The target is a BON domain-containing protein from an Acidobacteriota bacterium.

Target sequence: MLKKVGVVICALGVSTLTMTAPASAAPQAKEKTAHAMKKTGEVITDAAITTEVKTQLLAAKGVPGSKINVDTANGVVTLKGTVPTSASRAKAVNIARHSKGVKKVVNHLTIGAGS

Starting binder sequence: SSSEAAKEALDIIIDVLDMIVDTLIKIAKKHGDEEGIAKAEEAGKIKDPREKAKALKKIIKELLEKYKDDEDARDQLEEQLIMVNELETELKSL

Co-folded model of the target and the binder:
Amino acid sequence: MLKKVGVVICALGVSTLTMTAPASAAPQAKEKTAHAMKKTGEVITDAAITTEVKTQLLAAKGVPGSKINVDTANGVVTLKGTVPTSASRAKAVNIARHSKGVKKVVNHLTIGAGS
Amino acid sequence: SSSEAAKEALDIIIDVLDMIVDTLIKIAKKHGDEEGIAKAEEAGKIKDPREKAKALKKIIKELLEKYKDDEDARDQLEEQLIMVNELETELKSL
């Protein structure tokens, strides 16, 4: 897991994920949430990672964050979309890579108008 | 104008070069490589983005050889090298 840094996020207010998770079978919910949740309940959740990365991309100068799709699975962030330059692409990737909880970045960004 | 677009592009390139410096320092720290840390910090002080990019490219190639047995470091360094090469190409077009 992320060097235990993700433990802090289990207190994150991602209430929609935790309150109605199919926890009727607690052991099963624990296993599935450990894949997405115990790694997320004791660590930074994938949803929290997505929000953090998206927020940083939206705030970054020279990065069209609103045109970048951020998807996170098991701490692996995938960036998709179109950016205007290789510098903008590199900035987006480096922002995601340095965001809290991110294990790896998969770069699917393209340069230009076609997305 | 095209001059304003070039200035904006240059600002973004400068920001990315600084982020690459930070990445190299982090990788070198993970390996306890004081020489690598010092070289990356020295490159971070370079003001001219074209000279900084050249210095970073040289450092990345050296670290690739030093850390060749660390697959994660190698993969990350190769990605950073590609970025620097792309930034150099963009700088030439300005």

None of these binders has been made or tested, so every structure and binding effect described here is a prediction.

## Variant 1

Q: Briefly, what does A9L/K26N do to predicted binding?

A: It improves it. On the binder's first helix, A9 has no lasting contact with the target, whereas the longer leucine reaches T85 in a target loop. Binder position 26 only grazes target H98, as lysine or asparagine. Binder M19 also gains contact with target K91, and binder E90 with target S86. The leucine is a plausible source of the gain, though the swaps come together. This variant becomes the incumbent, the design that later swaps build on.

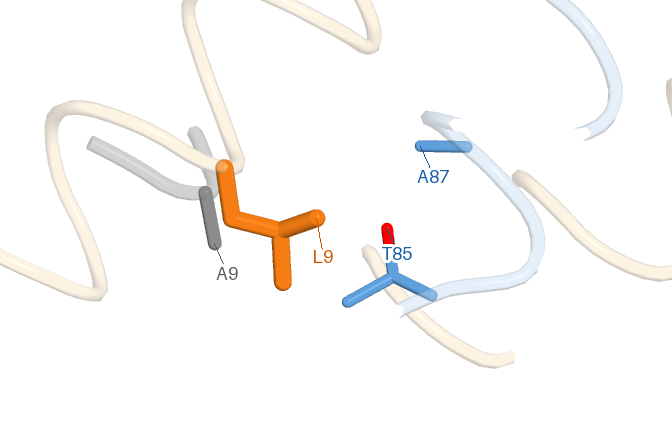
A9L beside target T85 and A87, with the old side chain gray, the new one orange and target residues blue. In every panel, a dashed line is a polar contact in that particular model; some don't hold up in repeat predictions, and the text doesn't count them.

## Variant 2

Q: Plainly, is D22N/Q80N/M83F expected to help or harm binding?

A: To help. On binder helix 4, F83 lies against target A90 and V93, giving up methionine's contact with target N94. That small nonpolar patch may suit a rigid aromatic ring. Binder N80 keeps glutamine's hydrogen bond to N94, position 22 still just brushes target H98, and binder E79 gains a hydrogen bond to target N107. No swap can take sole credit, and all three pass into the new incumbent.

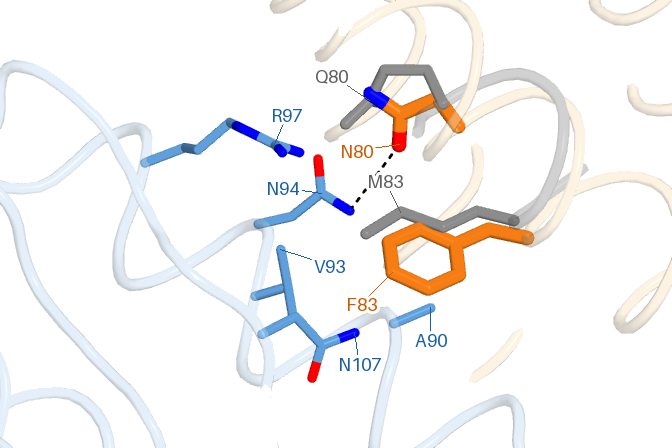
M83F and Q80N with target A90, V93, N94, R97 and N107.

## Variant 3

Q: Can N22H/D75Q/Q76L be regarded as beneficial for engaging the target?

A: No, it is predicted to be detrimental. The binder settles into a different pose. Its Q76 rests against target R97 in the incumbent, but L76 meets target T55 instead, while positions 22 and 75 lose their faint contacts with target H98 and K104. A polar side chain may be the better neighbour for arginine. The incumbent stays.

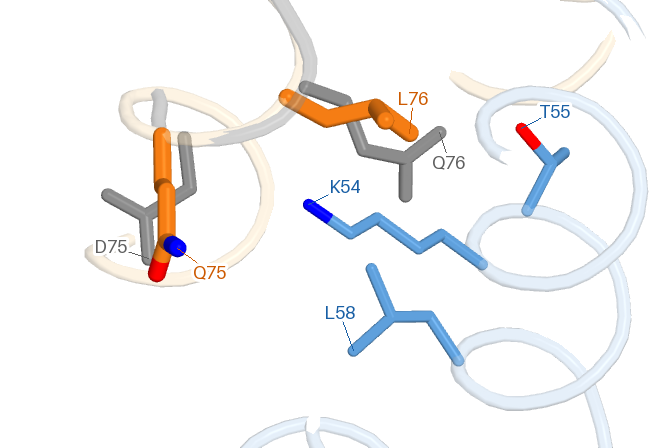
Q76L and D75Q, superimposed near target K54, T55 and L58.

## Variant 4

Q: In brief, how does V16A/F83M affect modelled binding?

A: It impairs it. Binder V16 sits against target A90 and K91, which the shorter alanine scarcely reaches. Binder M83 still meets target A90 and V93, and a few contacts appear elsewhere, including binder I13 with target A87. Losing nonpolar bulk around A90 may outweigh those gains. Neither swap is kept.

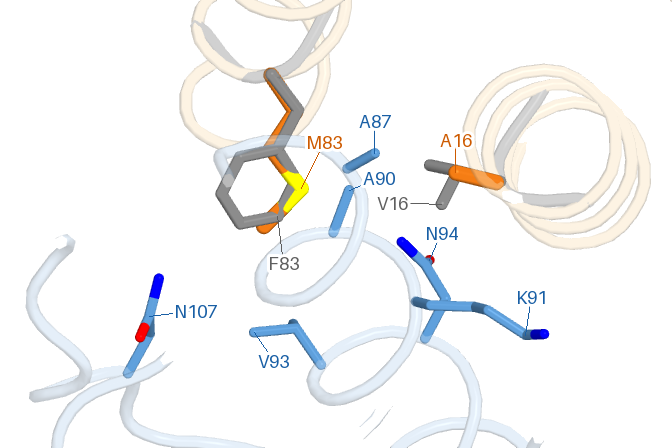
F83M and V16A, superimposed around target A90, K91 and V93.

## Variant 5

Q: Does E79V/E86D/E90Y help or harm predicted binding?

A: It harms it greatly, and no reliable pose emerges. In the incumbent, these three helix 4 glutamates supply much of the polar interface. E79 forms a salt bridge with target R97, E86 forms another with target R89, and E90 hydrogen-bonds to the backbone of target S86 and A87. Removing two charges and shortening the third side chain probably undoes that network. The incumbent stands.

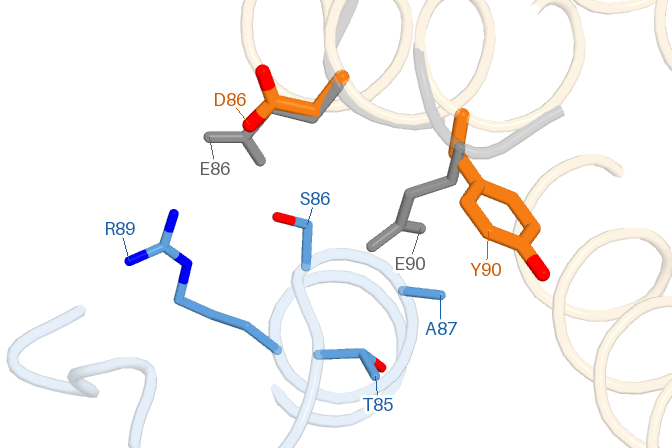
E86D and E90Y, superimposed beside target T85, S86, A87 and R89.

## Variant 6

Q: Would M19D/F83W/L87Y count as beneficial for target engagement?

A: No, it is computed to be severely detrimental, again without a trustworthy pose. In the incumbent, binder M19 lies against target K91, N94 and I95, F83 covers target A90 and V93, and L87 meets target A87. Aspartate puts a charge where a nonpolar chain fitted, and the two larger rings may crowd the target helix. Any of these could be responsible, and all are dropped.

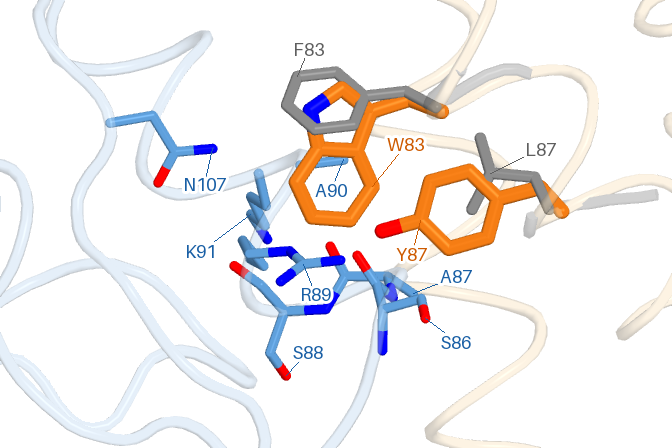
F83W and L87Y, superimposed along target S86 through K91 and near N107.

## Variant 7

Q: What does I20W/N26Q/E86L mean for predicted binding?

A: It impairs it badly. The binder moves to another surface, where its W20 skims target T51, Q26 meets target T55 and L86 hardly reaches target I44. Leucine cannot replace E86's salt bridge to target R89, a possible cause of the move. Tryptophan also adds considerable bulk where binder I20 only skirted target N94. The incumbent is retained.

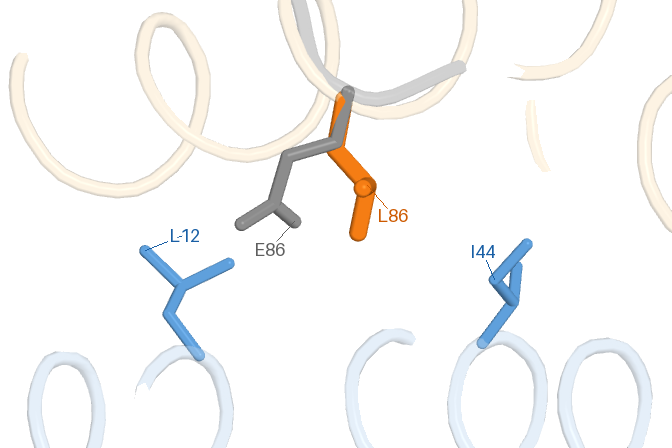
E86L, superimposed near target L12 and I44.

## Variant 8

Q: Put simply, should I12L/D75P help or harm binding?

A: Neither, really, in the prediction. Binder L12 keeps isoleucine's contacts with target G62, A87 and K91 and adds S88, as suits a side chain of the same size and character. Binder position 75 stays peripheral, trading a glancing contact with target K104 for one with R97. Proline often disrupts helices, but the pair shows no net cost. The incumbent is unchanged.

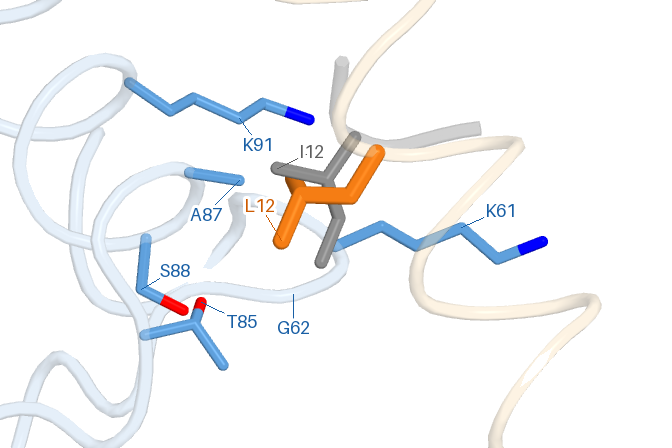
I12L among target G62, A87, S88 and K91.

## Variant 9

Q: Can L9I/Q76M be considered beneficial for engaging the target?

A: No, it is predicted to be strongly detrimental. Binder L9 and Q76 contact target T85 and R97 in the incumbent. In the variant's different pose, I9 meets target T40, and M76 meets target T55 and L58. As in variant 3, a nonpolar residue at 76 accompanies relocation toward T55, though isoleucine's branching close to the backbone may also matter. Both swaps are discarded.

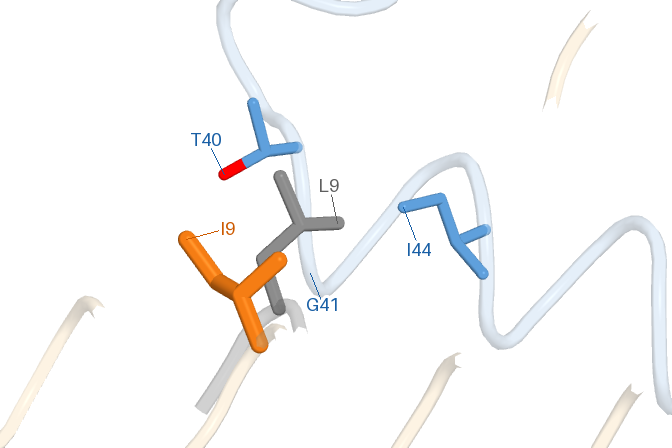
L9I, superimposed near target T40, G41 and I44.

## Variant 10

Q: Briefly, what happens to computed binding with T23I/F83I?

A: It falls sharply. Binder T23 hydrogen-bonds to target H98, while isoleucine, lacking a hydroxyl, can only lean against it. Binder I83 keeps target A90 but loses V93. Binder M19 also loses its contact with target K91, and binder E79 its hydrogen bond to target N107. Both swaps plausibly contribute, and the incumbent holds.

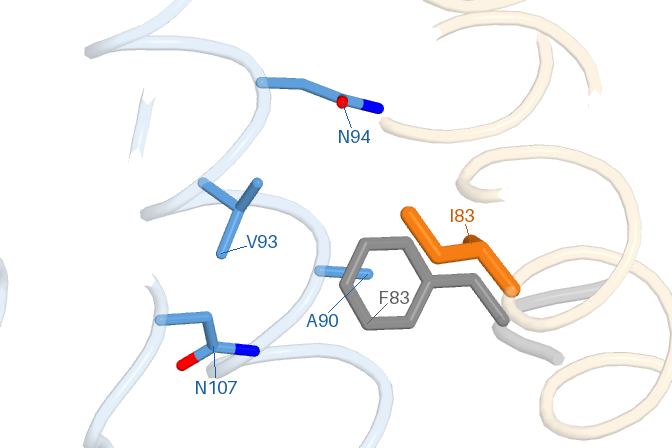
F83I facing target A90, V93, N94 and N107.

## Variant 11

Q: Is I12A/N26Q/F83M predicted to help binding or harm it?

A: To harm it, by a wide margin. The pose changes, taking binder A12 to target G41, Q26 to target T55, and M83 to target A48 and T51. Giving up both I12 and F83 may leave too little to hold the original site. However, N26Q also accompanied relocation in variant 7, so it remains a suspect. Nothing carries forward.

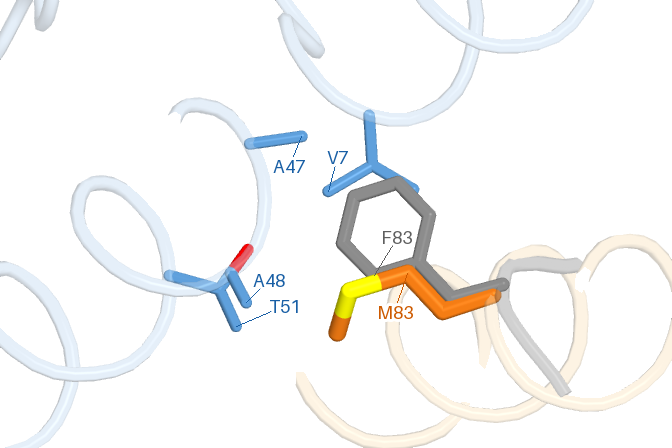
F83M, superimposed near target V7, A47, A48 and T51.

## Variant 12

Q: Should L9A/N80T be seen as beneficial for target engagement?

A: No, it is modelled as highly detrimental. The binder shifts, and its A9 only brushes target I44, where leucine had rested on T85. Binder T80 has no stable contact to replace asparagine's hydrogen bond with target N94. Binder I12 also loses target K91, and binder E90 loses packing against target S86. Reduced reach on both helices may explain the slip. The incumbent remains.

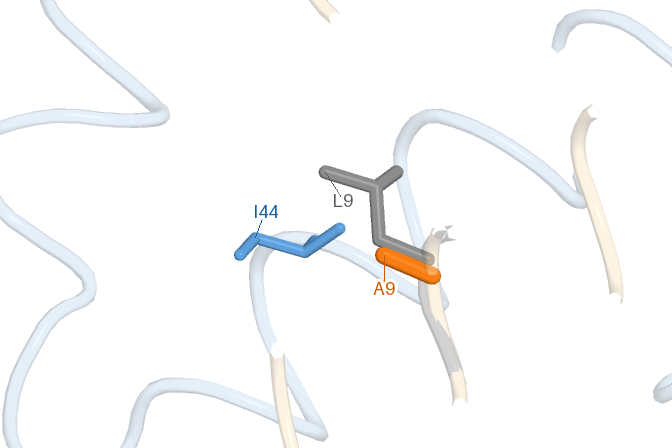
L9A, superimposed near target I44.

## Variant 13

Q: In short, how does N22D/F83I change predicted binding?

A: It impairs it. Binder position 22 remains at the fringe of target H98, while I83 again touches target A90 without V93. The secondary losses of variant 10 recur, and binder N80 loses its hydrogen bond to target N94, although binder E90 gains contacts. The repetition suggests that phenylalanine helps seat the surrounding interface. These swaps are set aside.

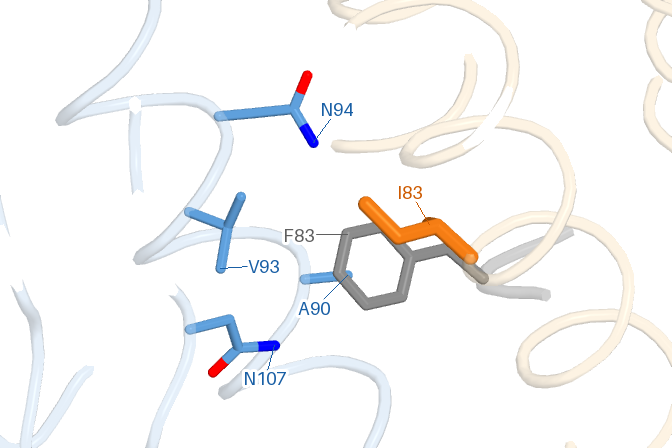
F83I beside target A90, V93, N94 and N107.

## Variant 14

Q: Plainly, does I12T/I60A help or harm modelled binding?

A: It helps. Binder T12 keeps target A87 and K91 but gives up G62. Binder E8 now touches G62 and hydrogen-bonds to its backbone, perhaps because the smaller threonine leaves room. Binder D15 adds packing against target K91, while M19 loses target I95 and E79 loses target N107. Position 60, on binder helix 3, has no steady target contact either way, so any effect there is probably indirect. Both swaps enter the new incumbent.

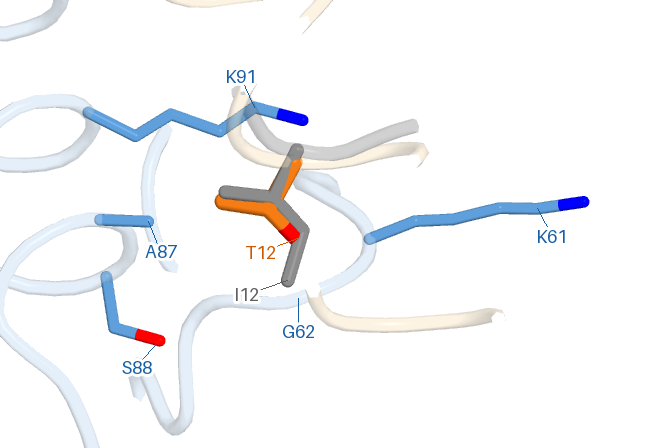
I12T among target K61, G62, A87, S88 and K91.

## Variant 15

Q: Can L9A/E86D be called beneficial for engaging the target?

A: No, the predicted loss is large. Binder D86 preserves both the contact with target S86 and the salt bridge to R89. Binder A9, however, loses target T85 and only grazes A87. Binder E8's hydrogen bond to target G62 disappears, as does binder M19's contact with target K91. The contacts point toward L9A, without clearing the shorter acid. The incumbent stays.

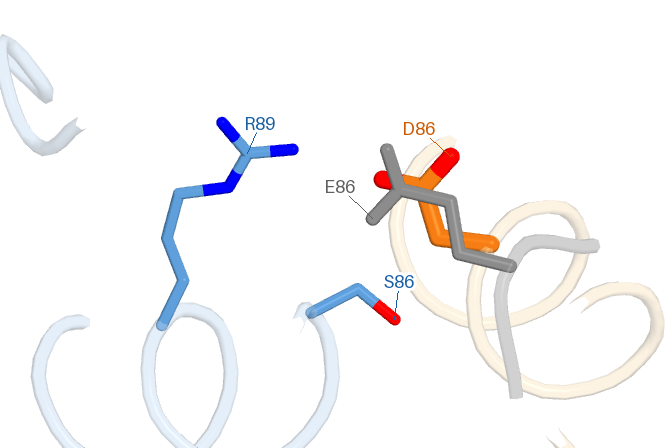
E86D beside target S86 and R89.

## Variant 16

Q: Briefly, what is F83N/E86G expected to do to binding?

A: Impair it. Binder N83 retains target A90 but not V93, and its polar amide is probably a poor cover for that patch. Binder G86 has no side chain to bridge to target R89 and scarcely meets S86. Glycine may also loosen helix 4. Neither swap is adopted.

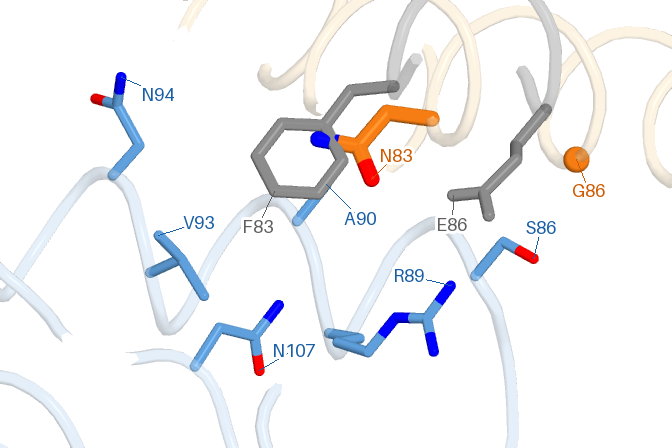
F83N and E86G with target S86, R89, A90 and V93.

## Variant 17

Q: Does E8K/M19L/E79K help or harm binding, as predicted?

A: It harms it severely, and the binder takes another pose. Binder K8 has no lasting contact in place of glutamate's hydrogen bond to target G62. Binder L19 leaves target K91 and N94 for A48 and K100, and binder K79 merely skims target K4. Lysine at 79 replaces a salt bridge to target R97 with a like charge, so repulsion is a plausible cause. The incumbent is kept.

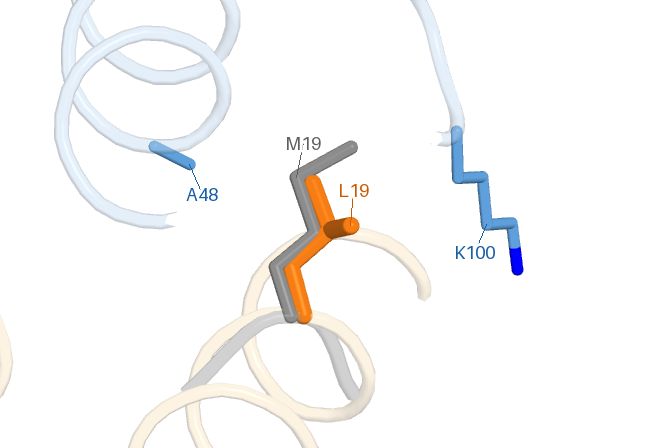
M19L, superimposed near target A48 and K100.

## What the target wants

The best design is variant 14, which carries A9L/I12T/D22N/K26N/I60A/Q80N/M83F. It is predicted to bind far better than the starting design, with a confidently modelled interface.

Final binder sequence: SSSEAAKELLDTIIDVLDMIVNTLINIAKKHGDEEGIAKAEEAGKIKDPREKAKALKKIAKELLEKYKDDEDARDQLEENLIFVNELETELKSL

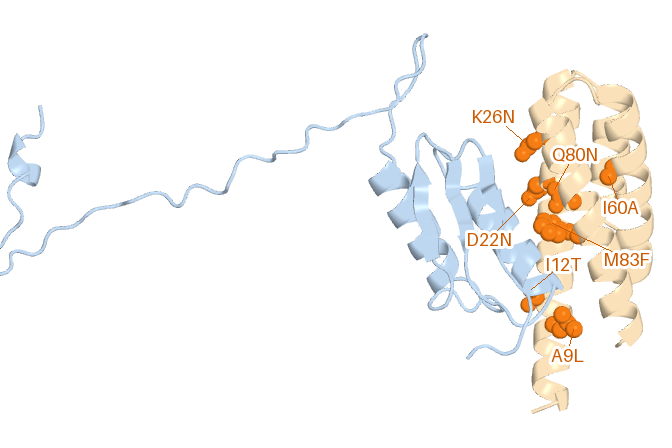
The final complex, with the target pale blue, the binder pale orange and side chains that differ from the start as orange spheres.

The predictions favor binder helices 1 and 4 lying against the target helix that spans S86 to H98. Nonpolar binder residues carry much of the packing: L9 on target T85, V16 on A90 and K91, M19 on K91 and N94, F83 on A90 and V93, and L87 on A87. Leucine at 9 and phenylalanine at 83 have the most repeated support, although every swap was tried alongside others.

Around that core, the predictions favor acids facing the target's positive charges: binder D15 with K91, E79 with R97, and E86 with R89. Binder E8 and E90 hydrogen-bond to the target backbone, T23 offers a hydroxyl to H98, and polar Q76 sits beside R97. A modest threonine at 12 appears compatible with E8 reaching target G62.

The computed results argue against trimming binder positions 9 or 16, replacing F83, making 23 or 76 nonpolar, putting a charge at 19, and removing or reversing the interface acids.